# Redesigning a helical minibinder for an actinomycete O-methyltransferase

Our target was an O-methyltransferase from Actinomycetes, possibly a single domain of it, with this sequence: MVEIGTGTGVSGIHLMRGMRHDGVLTTVDTEPDRQQLAREAYREAGFAANRSRFIPGAALDVLPRLTDGAYDLVFCDGDRLEYLDYLDESLRLLRPGGVVCFEGAFAQGRALDAAHQDPESLTLRELLRAVRDSTRLSPVLLPTDDGLLCAVRRP

Our starting point was a 68-residue minibinder: SIAEIIEEFKEDFNEYLSEFIYYEEQLEKYKDDPKARKYIKKKMNELSKEFLKIYKEHREMYKEALKN

Computed backbone of the complex, before any changes:
């Protein structure tokens, strides 16, 4: 699995609980100090250190170095302005049948409101359209607090 | 069920997005007509508010279904 946006480790813990015992979470963040907090949180939650791999750096610098077709899941919780680029990289990184997820894809409705023309709202609206119109993806929309957009890569 | 909530939300979202795209095309078509643009923007606001209400309803049903 790949996570973009390590944060303080909350999402990573949830991802690892759903992961197979032989799975590894690769998590990317620009902030090594936040990754250190997440590393400690993973240990406190009972996950062995070899169940995770922390990569510091900008997501768009790190993702191209990851192996084509090697991943079951890409979880995007990084810079929402980069979500379209994360989608492109995820199509390369995922195996057929793999899943990409975008946290906050509806921005509490701002992405769906024509009155919001800020760059984040515009990017999220275009992301929703791109996933809906794609012939390579099967979308699942979850009406969470900020919205979760998931898509299954078709063969 | 959770599956029914998700499928209903997807159907409502697809209807909303199709209508939203239609209004975006109308804004470009009438870009030099301030009265038409004002009307179209009013309709887009009404559409967005209606869908946000639907979103909140689905969110509450989804959250309630997850508690069990």
């Amino acid at each position: 699995m790949v996570e973009i946006g390590t944060g303080t480790g909350v999402s990573g813990i949830h991802l690892m609980r759903g992961m197979r015992h032989d799975g590894v979470l690769t998590t990317v963040d620009t902030e090594p100090d936040r990754q250190q907090l997440a590393r400690e949180a993973y240990r406190e939650a009972g996950f062995a250190a070899n169940r995770s791999r922390f990569i510091p750096g900008a997501a768009l610098d790190v993702l191209p170095r990851l192996t084509d077709g090697a991943y079951d899941l890409v979880f995007c919780d990084g810079d929402r302005l980069e979500y379209l680029d994360y989608l492109d990289e995820s199509l390369r990184l995922l195996r057929p049948g793999g899943v990409v997820c975008f946290e906050g894809a509806f921005a509490q409705g701002r992405a769906l409101d024509a009155a919001h023309q800020d760059p984040e709202s515009l990017t999220l609206r275009e992301l929703l359209r791109a996933v809906r119109d794609s012939t390579r993806l099967s979308p699942v929309l979850l009406p969470t607090d900020d919205g979760l957009l998931c898509a299954v890569r078709r063969p | 069920s959770i599956a029914e909530i998700i499928e209903e939300f997807k159907e409502d979202f697809n209807e909303y997005l199709s209508e939203f795209i239609y209004y975006e095309e109308q804004l470009e078509k009438y870009k030099d007509d301030p009265k038409a643009r004002k009307y179209i923007k009013k309709k887009m606001n009404e559409l967005s508010k209606e869908f946000l209400k639907i979103y909140k309803e689905h969110r509450e049903m989804y959250k309630e279904a997850l508690k069990n």

The site included target helix residues such as L112, R125, L128, R129 and R132, a strand from V140 to L142, and loops carrying F106, A114 and P143 to G147. Every residue numbered above 100 here belongs to the target, and the rest belong to the binder's two helices. All the structures and binding effects were predicted, and none was measured.

We began without a reliable model of the bound complex. Each variant was built on the running best, initially the starting design, and compared with it.

## I6L + F51A

With I6L in the first helix and F51A in the second, predicted binding was unchanged. The binder had no dependable placement before or after, so we learned little about either side chain.

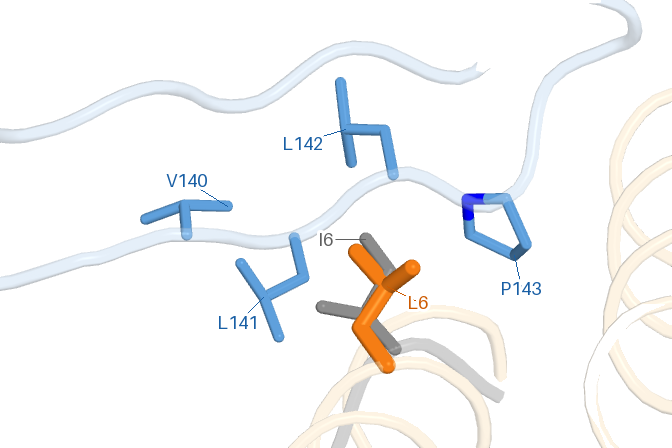
The I6L replacement beside target V140 to P143, with the old side chain gray, the new one orange and target residues blue. In every panel, a dashed line is a polar contact in that particular model; a bond that most other predictions lack is treated as absent in the text.

## S48M + R59N

S48M + R59N, both in the second helix, scored level with the starting design. Adding a hydrophobic side chain and removing a positive charge left the binding mode unresolved, and we kept neither replacement.

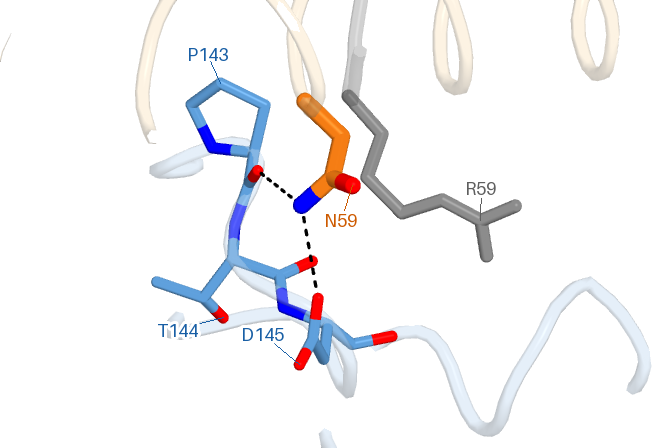
R59N with target P143, T144 and D145.

## L17M + S18D + K67A

L17M + S18D + K67A gave a better predicted binder, which became the running best. Now we had an interface to look at. In the first helix, M17 lay against R129 and R132, and D18 formed a salt bridge with R132. A67, in the second helix, made no lasting contact.

Arginine offers a hydrocarbon stem and a charged tip, so a flexible methionine beside an aspartate plausibly suited this patch. The three replacements arrived together, though, and we could not divide the credit.

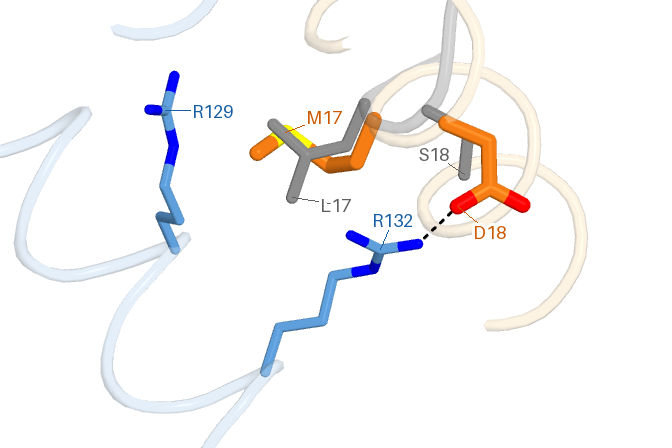
L17M and S18D with target R129 and R132.

## F9R

F9R sharply reduced predicted binding. F9 had rested against F106, L141 and P143, and with arginine there the model could no longer place the binder reliably. The likely cause was the exchange of an aromatic ring for a charge on a nonpolar surface.

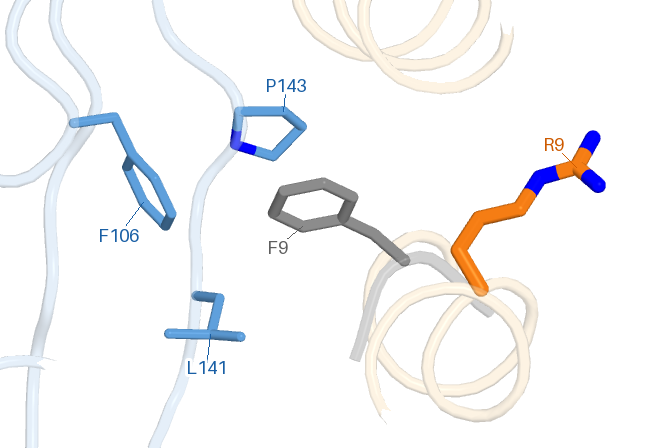
F9R laid onto the earlier design's pose, with target F106, L141 and P143.

## F20S

F20S left predicted binding unchanged and was not carried forward. The phenylalanine had touched A114 and R125, while serine made no steady contact. Apparently this ring contributed much less than the one at position 9.

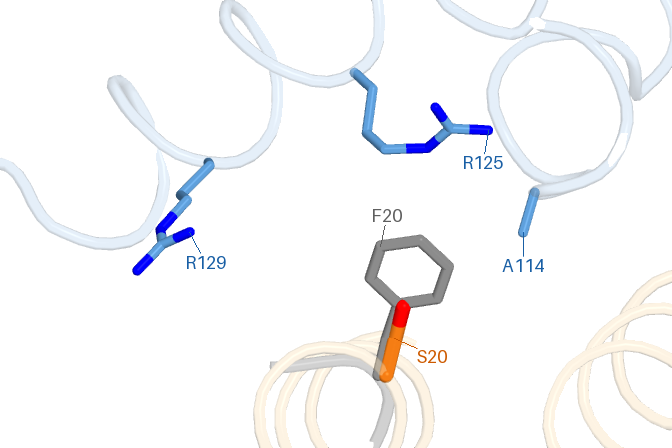
F20S with target A114, R125 and R129.

## K10R + I21S

K10R + I21S scored about the same as the running best, which stayed in place. Arginine leaned on L141 as lysine had, preserving a long, positive side chain. Serine only grazed R129, where isoleucine had made fuller contact, suggesting some tolerance at position 21.

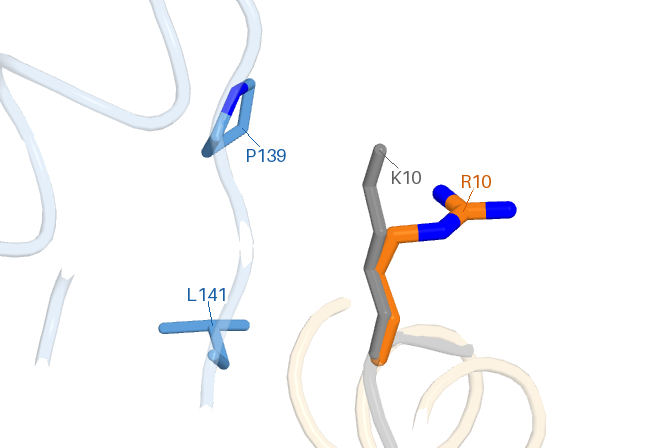
K10R with target P139 and L141.

## F20P

F20P was far less likely to bind, by the model. The contacts with A114 and R125 went, along with any well-defined binding mode. Since serine had given up the same contacts harmlessly, we suspected the backbone: proline lacks the amide hydrogen that a helix needs, and probably distorted the first helix.

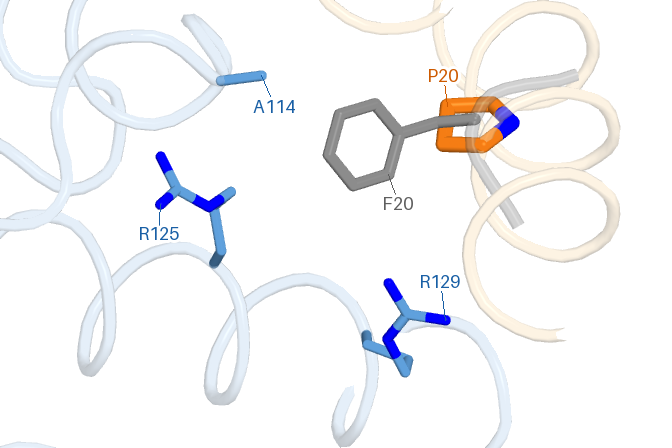
F20P with target A114, R125 and R129.

## F13M + M17F + D18Y

F13M + M17F + D18Y was a much poorer predicted binder, with no settled position on the target. F13 had reached F106, L112, L128, R132 and L141, M17 had covered R129 and R132, and D18 had paired with R132. This variant removed a central ring, stiffened its neighbor and erased a negative charge, and any of these might have mattered.

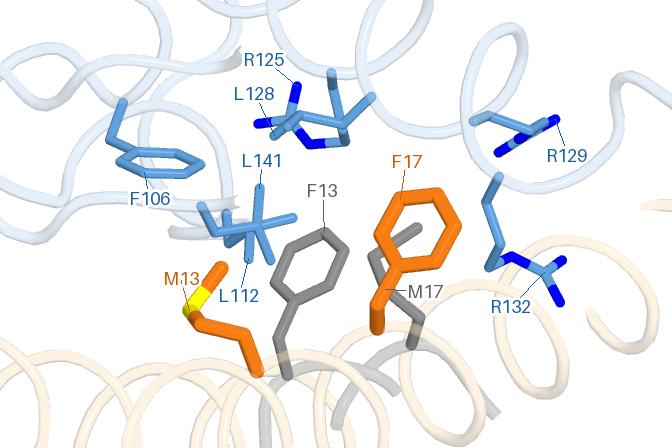
F13M and M17F with target F106, L112, R125, L128, R129, R132 and L141.

## K10N

K10N improved predicted binding and was carried forward. Lysine had simply rested on L141. Asparagine touched both V140 and L141 and made a hydrogen bond to the L141 backbone. A short amide is well suited to meeting the exposed backbone of a strand, which may explain the gain.

The rest of the interface adjusted too. Y55 and R59 gained hydrogen bonds to the D145 backbone, while Y55 lost its bond to G147 and F13 lost contact with F106 and L112.

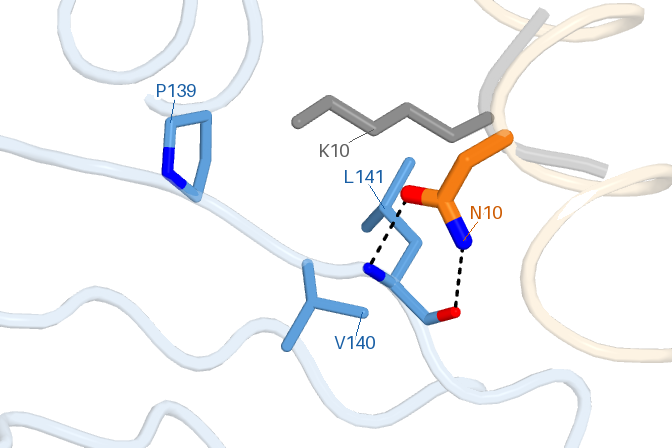
K10N with target P139, V140 and L141.

## N14V + Y55Q

N14V + Y55Q scored far below the running best. N14, in the first helix, had hydrogen-bonded to R132, which valine only brushed. In the second helix, Y55 had lain against F106 and P143 while bonding to the backbone of T144 and D145. Glutamine retained only F106 and T144, and R59 also lost its bond to D145. Both helices thus gave up polar contacts, so we could not blame either replacement alone.

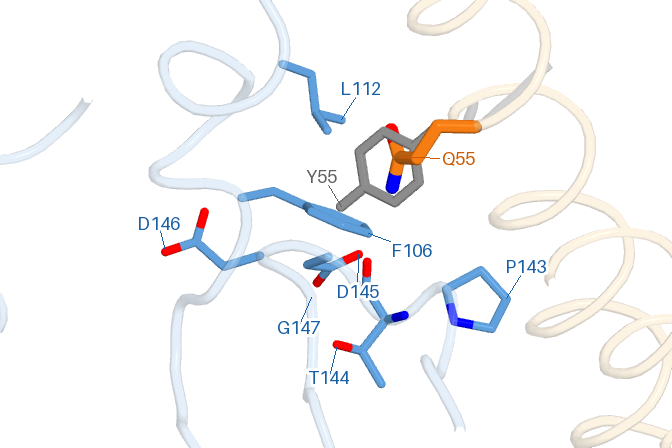
Y55Q with target F106, L112 and P143 to G147.

## F9S + Y16L + K63H

For F9S + Y16L + K63H, predicted binding was greatly reduced, and the placement became uncertain. Gone were the F9 ring at F106, L141 and P143, the Y16 contact and hydrogen bond with L112, and the K63 salt bridge to D145. Serine seemed too small to cover the patch under F9, although the other replacements could also have contributed.

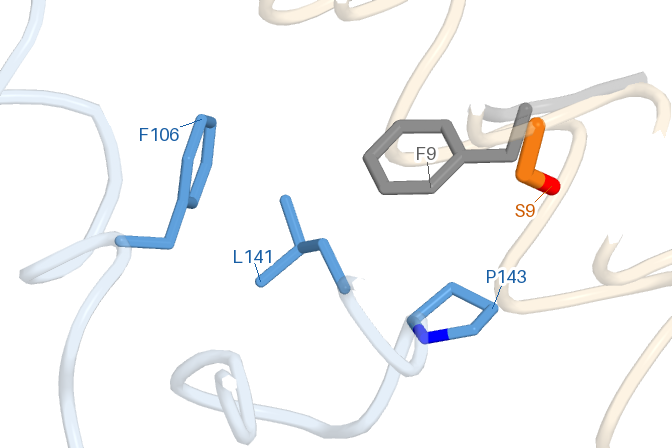
F9S with target F106, L141 and P143.

## N10Q + K63E

N10Q + K63E was expected to reduce affinity substantially. The longer glutamine kept the V140 contact and the hydrogen bond to the L141 backbone, but no longer nestled against L141. In the second helix, E63 put a negative charge near D145, where lysine had made a salt bridge.

Repulsion was a reasonable explanation, though not an isolated one. Among other shifts, F9 also lost F106, and L52 lost G109 and L112.

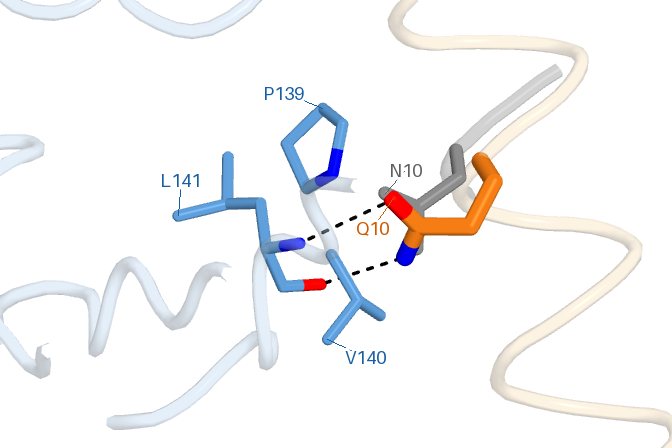
N10Q with target P139, V140 and L141.

## F9R + F20D + M44L

By the model, F9R + F20D + M44L was much less likely to bind, and no reliable complex emerged. Previously F9 had covered its hydrophobic patch, F20 had met A114 and R125, and M44 had reached A114 from the second helix. F9R alone had already caused a similar drop, so this told us little about its companions.

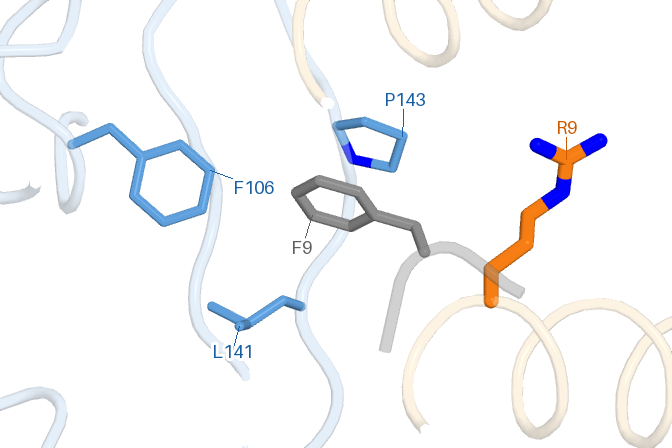
F9R laid onto the earlier design's pose, beside target F106, L141 and P143.

## Y16W + E50K

Y16W + E50K scored above the running best and took its place. Tryptophan stayed against L112 but gave up tyrosine's hydrogen bond to that residue's backbone. M17 gained contact with L128, and S48 lost its own bond to L112. Position 50 had no persistent target contact with either charge.

The broader ring may have covered the leucine better. However, an indirect effect of the charge reversal remained possible.

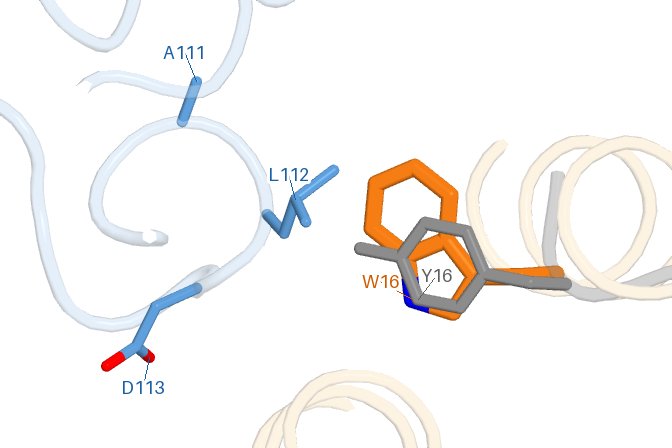
Y16W with target A111, L112 and D113.

## F20W

Predicted binding was unchanged by F20W, so we kept phenylalanine. Tryptophan met the same partners, A114 and R125. S48 regained its hydrogen bond to L112, while M44 lost contact with A114. Taken with F20S, this suggested that size alone mattered little at position 20.

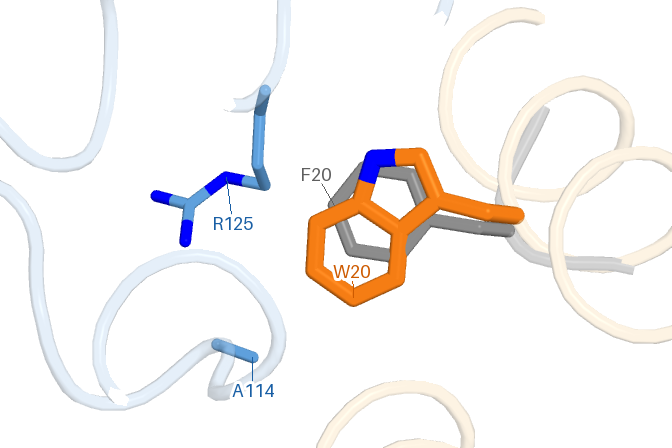
F20W with target A114 and R125.

## M17K + M44L

M17K + M44L produced a far poorer predicted binder. Lysine still touched R129 and R132 but lost methionine's contact with L128, and L44 hardly reached A114. The hydrogen bond from the N14 backbone to R132 disappeared, as did the salt bridge from E24 to R129. A positive charge among the target's arginines was a plausible cause, although the shorter reach of leucine may have added to it.

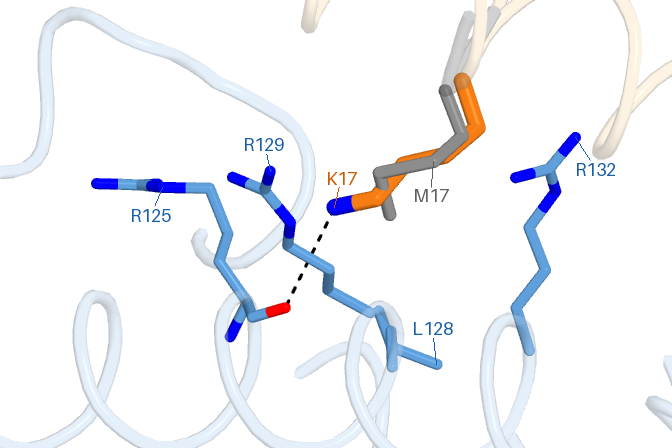
M17K with target R125, L128, R129 and R132.

## F9Y + L52E

With F9Y + L52E, predicted binding fell steeply. Tyrosine retained the contacts with F106, L141 and P143. L52 had lain along G109, L112 and D113, whereas glutamate found no steady partner. Y55 also lost L112, and the salt bridge between K63 and D145 broke.

The contacts pointed toward L52E, which brought an acid near D113, but we could not rule out a cost from the added hydroxyl at position 9.

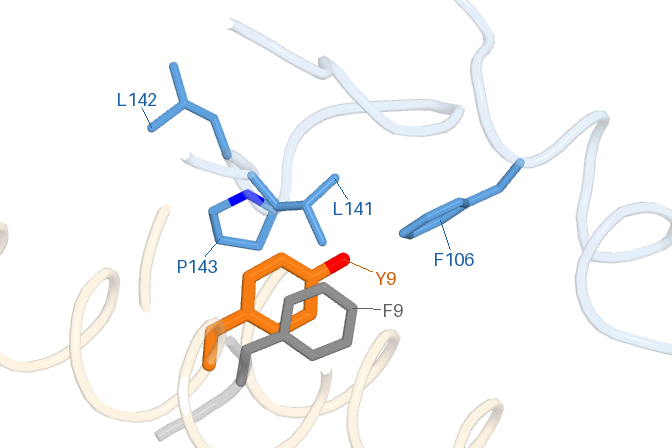
F9Y with target F106, L141, L142 and P143.

## F20Y + F51M

F20Y + F51M was expected to enhance affinity, and both replacements entered the running best. Tyrosine kept the contacts with A114 and R125 and added a hydrogen bond to R125. M51 touched L112 as phenylalanine had, while F13 regained L112 and L52 lost it.

The new hydrogen bond might have supplied what serine and tryptophan had not. Rearrangement around L112 was another possible explanation, and the pair did not separate the two.

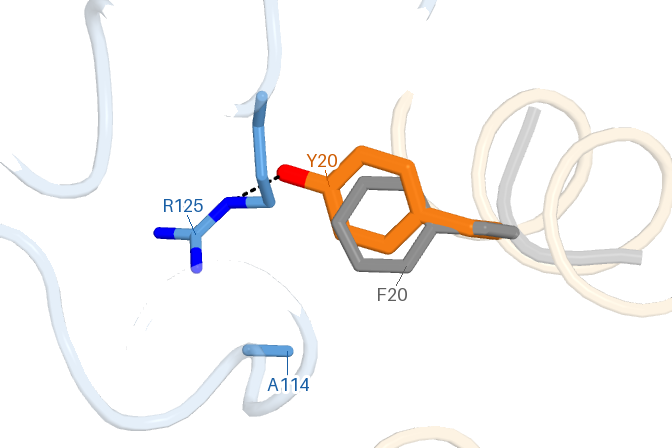
F20Y with target A114 and R125.

## N10E

N10E reduced predicted binding, so asparagine stayed. Glutamate still touched L141 but lost V140 and the hydrogen bond to the L141 backbone, and a new contact between Y55 and Q108 did not compensate. A carboxylate cannot donate a hydrogen bond as an amide can, which plausibly accounted for the loss.

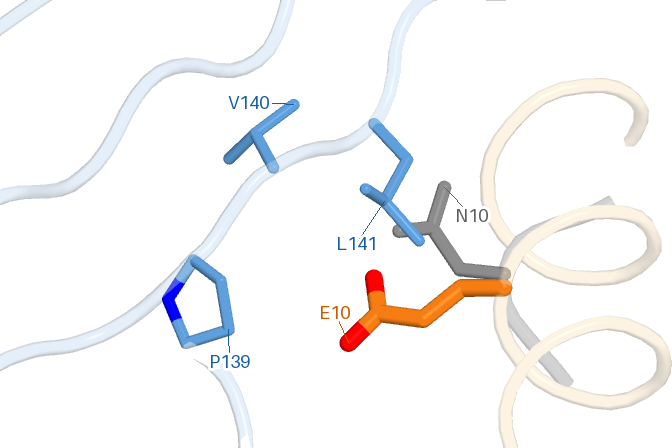
N10E with target P139, V140 and L141.

## The resulting design

The overall best carried K10N + Y16W + L17M + S18D + F20Y + E50K + F51M + K67A. It was a far better predicted binder than the starting design, and its interface was modelled with confidence.

Its sequence was: SIAEIIEEFNEDFNEWMDEYIYYEEQLEKYKDDPKARKYIKKKMNELSKKMLKIYKEHREMYKEALAN

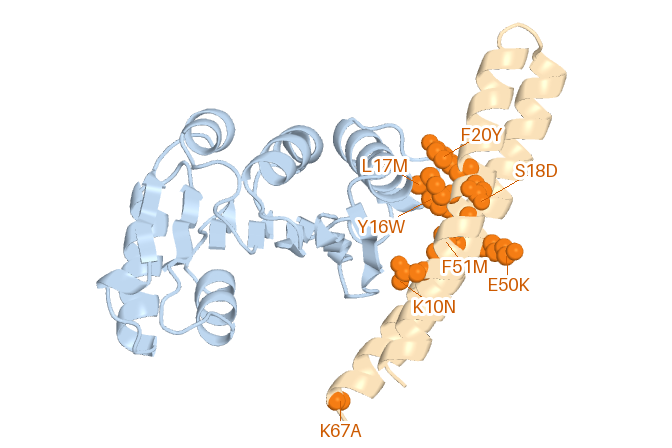
The whole final complex, with the target pale blue, the binder pale orange and side chains that differ from the start as orange spheres.

## What this target wanted from a binder

The predictions favored a hydrophobic center, with F9 against F106, L141 and P143, F13 against L112, L128 and L141, and W16 and M51 at L112. Beside it they favored a short, neutral amide at position 10 for the backbone of the target's strand.

Along the target's arginines, the favored designs offered an uncharged, flexible M17, acidic D18 and E24, and hydrogen bonds from N14 and Y20. On the second helix, they kept L52 nonpolar, Y55 spanning F106 and the loop after P143, and positive R59 and K63 near D145. Much of this rested on combined replacements or modelled contacts, and the clearest single-position evidence was for F9 and N10.

The predictions argued against arginine at position 9, glutamate at 10 and proline at 20. More tentatively, they argued against a positive charge at 17, acids at 52 or 63, and giving up the aromatic rings at 13 and 55.